# Editing a minibinder against FliL

The target was the flagellar protein FliL from Glaciecola sp.

Target sequence: MELSMRLLFISLCTCLCLFHANPSLAEDEPAPVGYLSLDPEIVTNYVTGNSSRIGFLRIAIELMVSDLAMIPEAEHHLPLMRAVIIDVIGKKDEAQIKSLTGREALRLDILKELRMALKSELGEDVIKDLFFTKYLYNT

Starting binder: LEALLRIIKFYANDGSREFLAEFLRRVLRFPPDKSEERKEELIRRVEEVLEDPEDIEEVKRIIEEEF

All structures and binding outcomes here were predicted computationally, and none was measured in an assay.

## Phe23Ala + Pro31Leu

For Phe23Ala + Pro31Leu, the predicted outcome was a gain of affinity, and this mutant became the current lead. In the binder's second helix, Ala23 still touched target Phe131, while loop position 31 made no lasting contact either way. Binder Arg26 now settled against target Asp129 and Phe131, although Ala3 and Ile7 drew away from target Glu62. The smaller side chain may have let the helix sit closer.

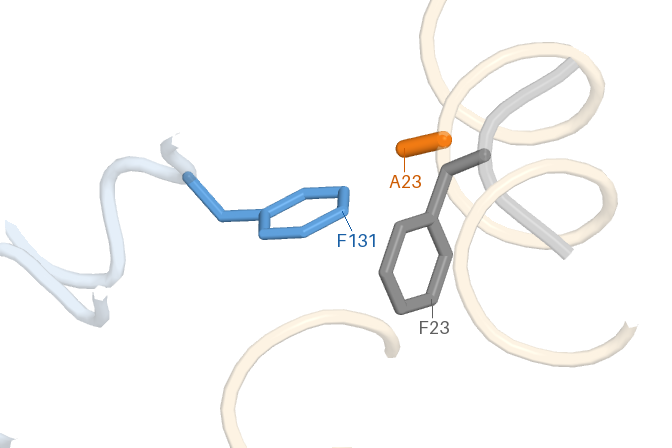
Phe23Ala beside Phe131, with the old side chain gray, the new one orange and target residues blue. These views use one predicted model apiece and draw its polar contacts as dashes; the text goes by what most predictions agree on, which may be fewer bonds.

## Ile7Met + Arg26Val

Following Ile7Met + Arg26Val, the binder was predicted to bind far less tightly, with no reliable placement on the target. Ile7, in the first helix, had rested on target Phe131, as had Arg26, which also formed a salt bridge with target Asp129. Valine cannot supply that charge, and flexible methionine may fit less snugly than isoleucine.

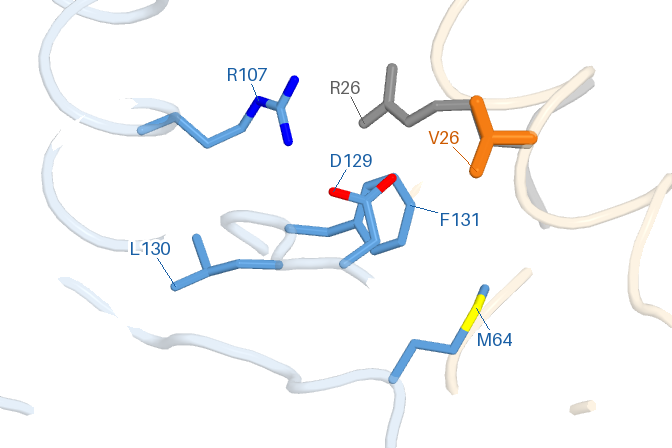
Arg26Val with target Arg107, Asp129 and Phe131.

## Ala3Pro + Glu22Ser

The computed binding outcome for Ala3Pro + Glu22Ser, compared with the current lead, was a gain, and both edits were kept. Pro3 retained alanine's contact with target Tyr35, near the start of the helix, where proline is readily tolerated. Glu22 had sat close to target Glu104, whereas serine made no persistent contact, so relief of charge repulsion may have contributed.

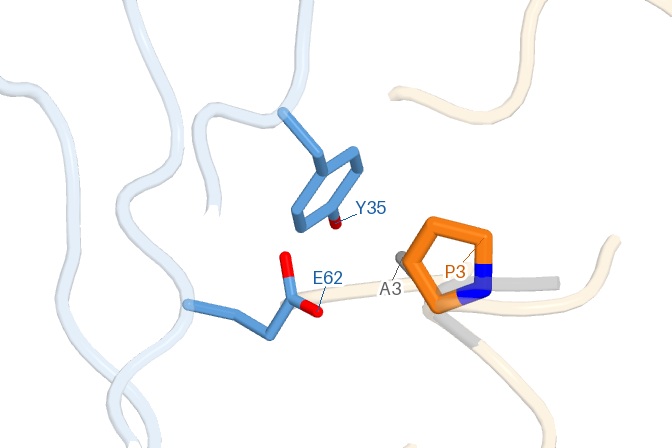
Ala3Pro with target Tyr35 and Glu62.

## Arg17Lys + Val27Arg

Arg17Lys + Val27Arg gave a predicted loss of affinity. Binder position 17 stayed off the interface. Arg27 kept valine's contact with target Phe131 and added hydrogen bonds to target Tyr35, but the binder lost contacts from Pro3 to Tyr35, Phe19 to Glu104 and Ala23 to Phe131. The long side chain seemed to gain its bonds at the expense of the surrounding fit.

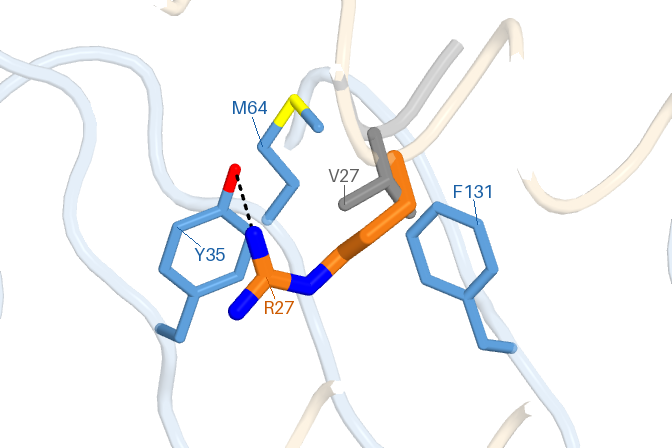
Val27Arg among target Tyr35, Met64 and Phe131.

## Arg6Asn + Ile7Gln

After Arg6Asn + Ile7Gln, modelled binding was much weaker, and the complex had no dependable arrangement. Arg6 had paired with target Glu62 and leaned on Thr133, while Ile7 had touched target Glu62 and Phe131. The mutant removed a positive charge and put a polar amide beside an aromatic ring, and either could have been costly.

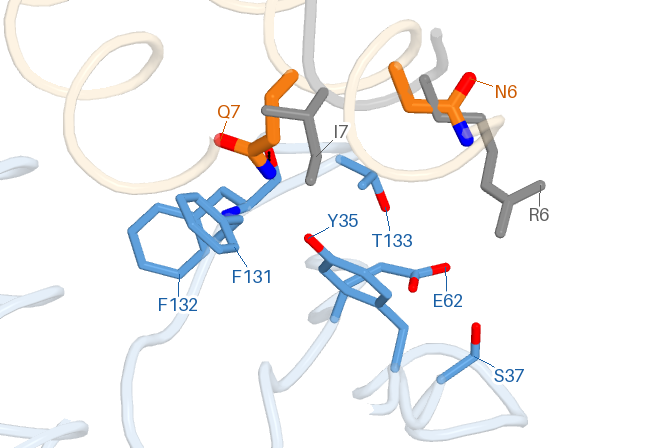
Arg6Asn + Ile7Gln with target Glu62, Phe131 and Thr133.

## Pro3Tyr + Tyr11Leu

Against the current lead, Pro3Tyr + Tyr11Leu was a large predicted loss, leaving the binder's position uncertain. Tyr11, in the first helix, had lain against target Phe131 and hydrogen-bonded to the backbone of Phe132, which leucine's side chain cannot do. A tyrosine at binder position 3 may also have crowded target Tyr35.

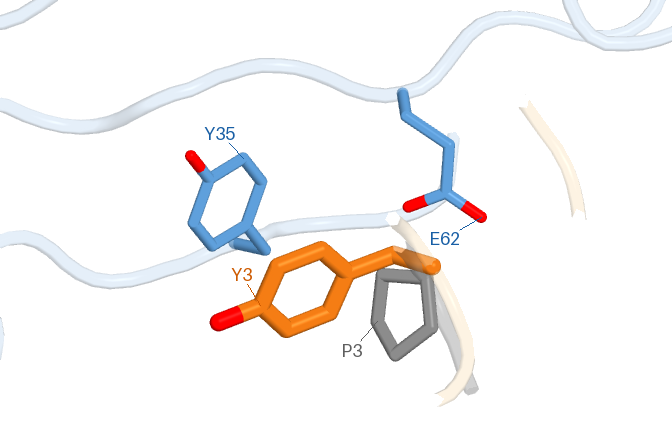
Pro3Tyr near target Tyr35 and Glu62.

## Phe19Tyr + Ala23Leu

For Phe19Tyr + Ala23Leu, the prediction was a loss of affinity. Phe19 had nestled against Leu100 and Glu104 on a target helix, but tyrosine only grazed these and Thr101. Leu23 still reached target Phe131, while binder Arg26 lost its close fit against Asp129 and Phe131. That reversed the change seen when position 23 shrank, suggesting that bulk there held the second helix away.

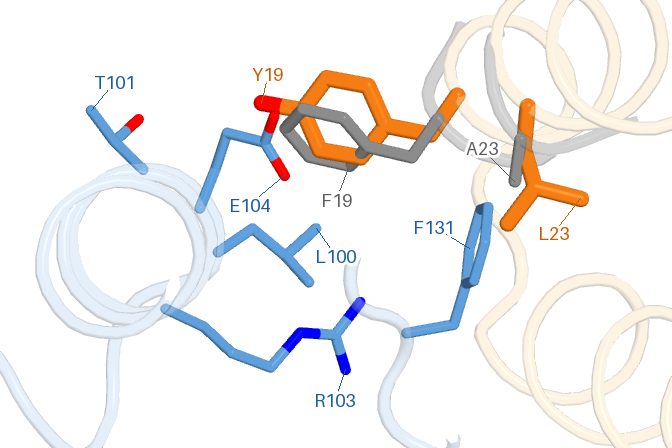
Phe19Tyr + Ala23Leu with target Leu100, Glu104 and Phe131.

## Arg26Lys + Val27Ile

With Arg26Lys + Val27Ile, the binder was expected to bind about as tightly as the current lead, which stayed in place. Lysine preserved the salt bridge to target Asp129 and the contact with Phe131, while Ile27 only brushed target Tyr35, Met64 and Phe131. Either long, positive side chain appeared to serve at position 26.

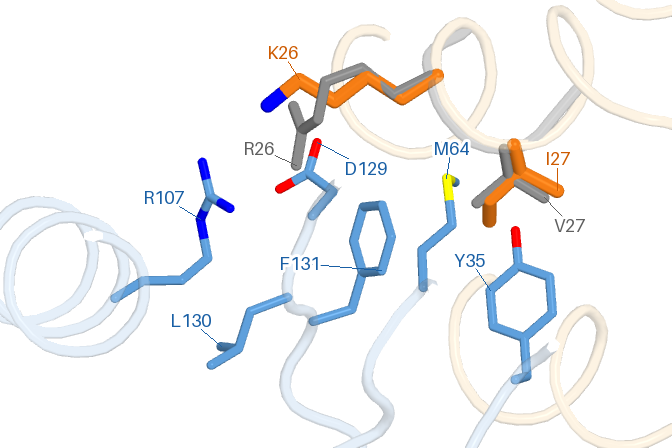
Arg26Lys + Val27Ile with target Tyr35, Met64, Asp129 and Phe131.

## Leu4Gln + Phe30Asn

The modelled result of Leu4Gln + Phe30Asn was a gain, making it the current lead. Gln4 lay against target Tyr35 as leucine had. At the end of the second helix, Asn30 kept phenylalanine's contacts with target Val33 and Met64 and replaced simple contact with Lys128 by a hydrogen bond. An amide plausibly suited that charged neighbor better than a ring did.

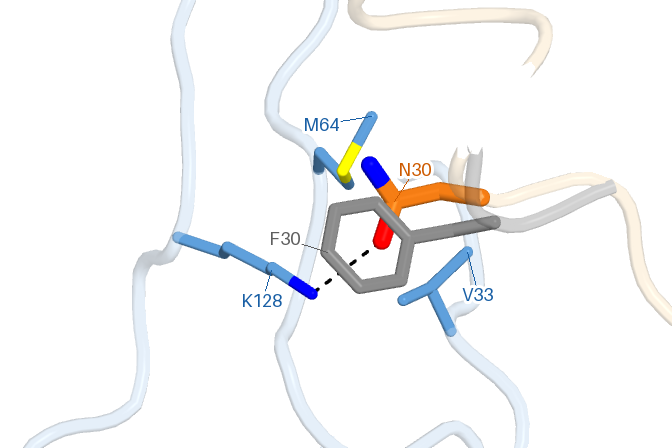
Phe30Asn with target Val33, Met64 and Lys128.

## Asp14Glu + Val49Ala

Asp14Glu + Val49Ala brought a predicted gain of affinity and was carried forward. Both acids at binder position 14 formed a salt bridge with target Arg103, and position 49, in the third helix, stayed clear of the target. The contacts did not explain the gain, though both new residues generally favor helices more than those they replaced.

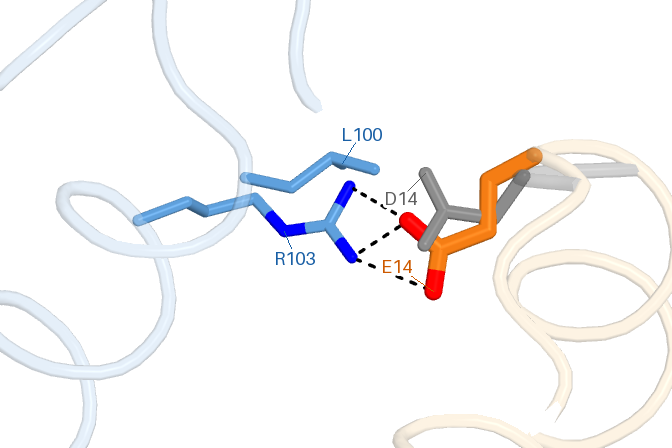
Asp14Glu with target Leu100 and Arg103.

## Pro3Asp + Glu14Ser

Following Pro3Asp + Glu14Ser, predicted binding fell sharply, and no trustworthy pose emerged. Serine could not keep the salt bridge to target Arg103. Aspartate replaced the proline resting on target Tyr35 and may have brought negative charge too near target Glu62.

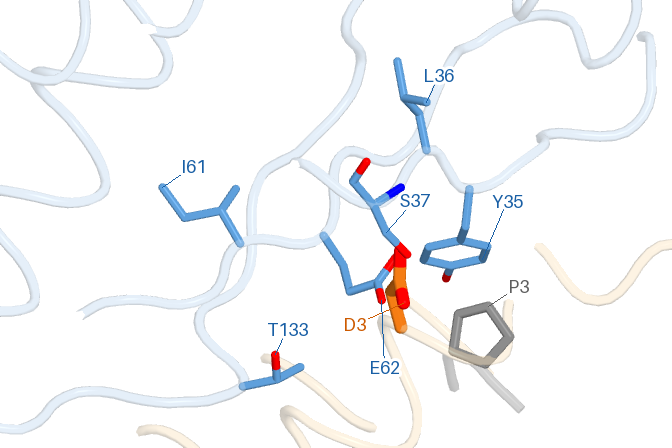
Pro3Asp, laid onto the earlier design's pose, with target Tyr35, Ser37 and Glu62.

## Glu14Gln

Relative to the current lead, Glu14Gln was a wash in predicted binding and was not adopted. Glutamine lay against target Arg103 and exchanged the salt bridge for a hydrogen bond. This single edit suggested that a polar side chain of the same length was enough, even without the charge.

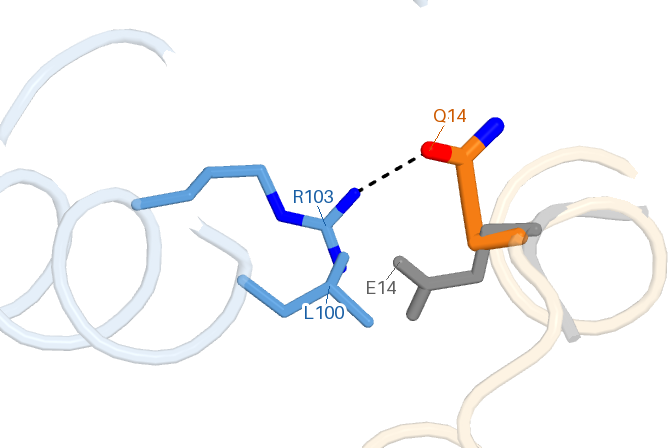
Glu14Gln with target Leu100 and Arg103.

## Gln4Met + Arg6Leu

For Gln4Met + Arg6Leu, the computed outcome was a loss of affinity. Met4 still touched target Tyr35, and binder Asn30 gained close contact with target Lys128. Leu6 stayed against target Thr133 but gave up arginine's salt bridge to Glu62 and hydrogen bond to Ser37, the likelier source of the loss.

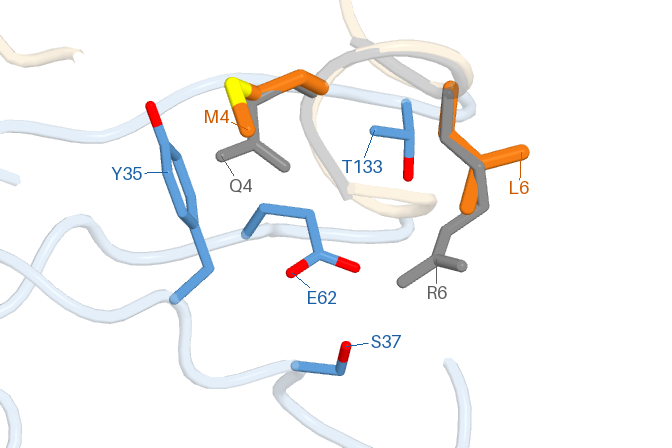
Gln4Met + Arg6Leu with target Tyr35, Ser37, Glu62 and Thr133.

## Phe10Ile + Ala23Phe

After Phe10Ile + Ala23Phe, the binder was predicted to hold far less tightly and could not be placed with confidence. Phe10 had fitted between target Arg103 and the strand from Phe132 to Tyr135, a space isoleucine would probably underfill. Phe23 restored bulk over target Phe131, but the starting binder had docked with that residue, so I suspected the missing ring at position 10 more.

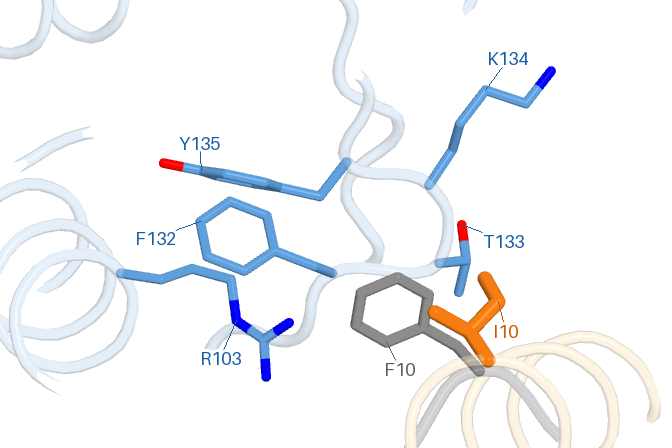
Phe10Ile, laid onto the earlier design's pose, with target Arg103 and Phe132 to Tyr135.

## Arg6Asn + Arg26Glu

The predicted outcome for Arg6Asn + Arg26Glu, set against the current lead, was a loss. Asn6 kept only the contact with target Thr133. Glu26 still touched target Phe131 but faced Asp129 with a like charge, and binder Val27 slipped off Phe131. Escaping arginine's likely repulsion from target Arg107 apparently did not compensate. Since this mutant still docked with Asn6, Ile7Gln may have been the more disruptive half of the earlier pair.

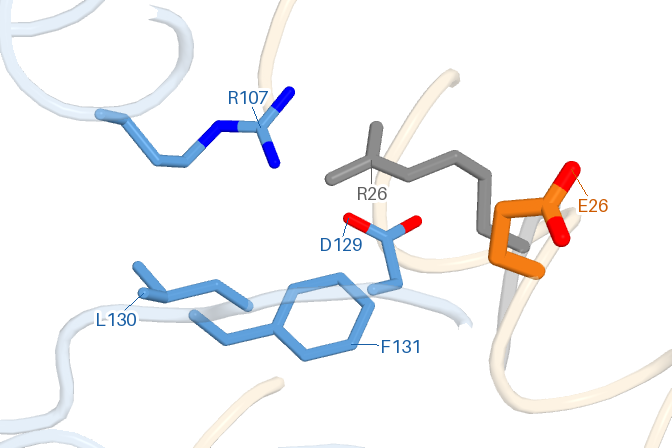
Arg26Glu with target Arg107, Asp129 and Phe131.

## Leu24Val

Leu24Val produced a predicted gain of affinity and became the current lead. Neither side chain at this second-helix position made sustained contact with the target, so the contacts offered no explanation. An adjustment within the binder was one possibility.

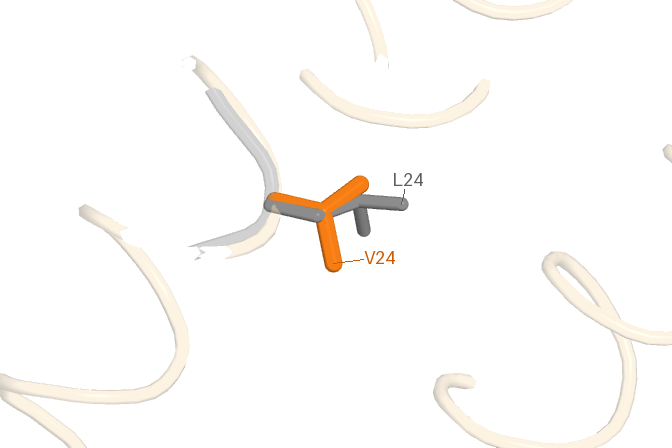
Leu24Val, with no target residue close enough to be drawn.

## The final design

The Leu24Val mutant was the best overall, with a confidently modelled interface and far better predicted binding than the starting binder. It carried Ala3Pro + Leu4Gln + Asp14Glu + Glu22Ser + Phe23Ala + Leu24Val + Phe30Asn + Pro31Leu + Val49Ala.

Final binder: LEPQLRIIKFYANEGSREFLASAVRRVLRNLPDKSEERKEELIRRVEEALEDPEDIEEVKRIIEEEF

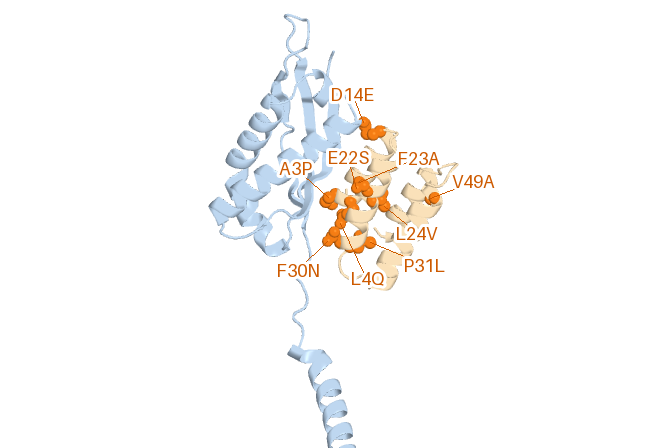
The final complex, with the target pale blue, the binder pale orange and side chains that differ from the start as orange spheres.

## What FliL wanted from a binder

Most edits came in pairs, so preferences at single positions were largely inferred. The predictions favored a nonpolar cluster around target Phe131, made from binder Ile7, Tyr11, a small Ala23 and a compact Val27, with Tyr11 also bonding to the target backbone. Binder Phe10 supplied a ring between target Arg103 and Tyr135, and Phe19 covered target Leu100.

Around that center, they favored binder Arg6 for target Glu62 and Ser37, arginine or lysine at 26 for target Asp129, glutamate or glutamine at 14 for target Arg103, and Asn30 for target Lys128. Binder Pro3 and Gln4 suited target Tyr35.

The changes to avoid, judging by the mutants with weaker predicted binding, were added bulk at binder position 23, arginine at 27, tyrosine or aspartate at 3, serine at 14, replacement of Ile7, Phe10, Tyr11 or Phe19, and loss of the positive charge at 6 or 26.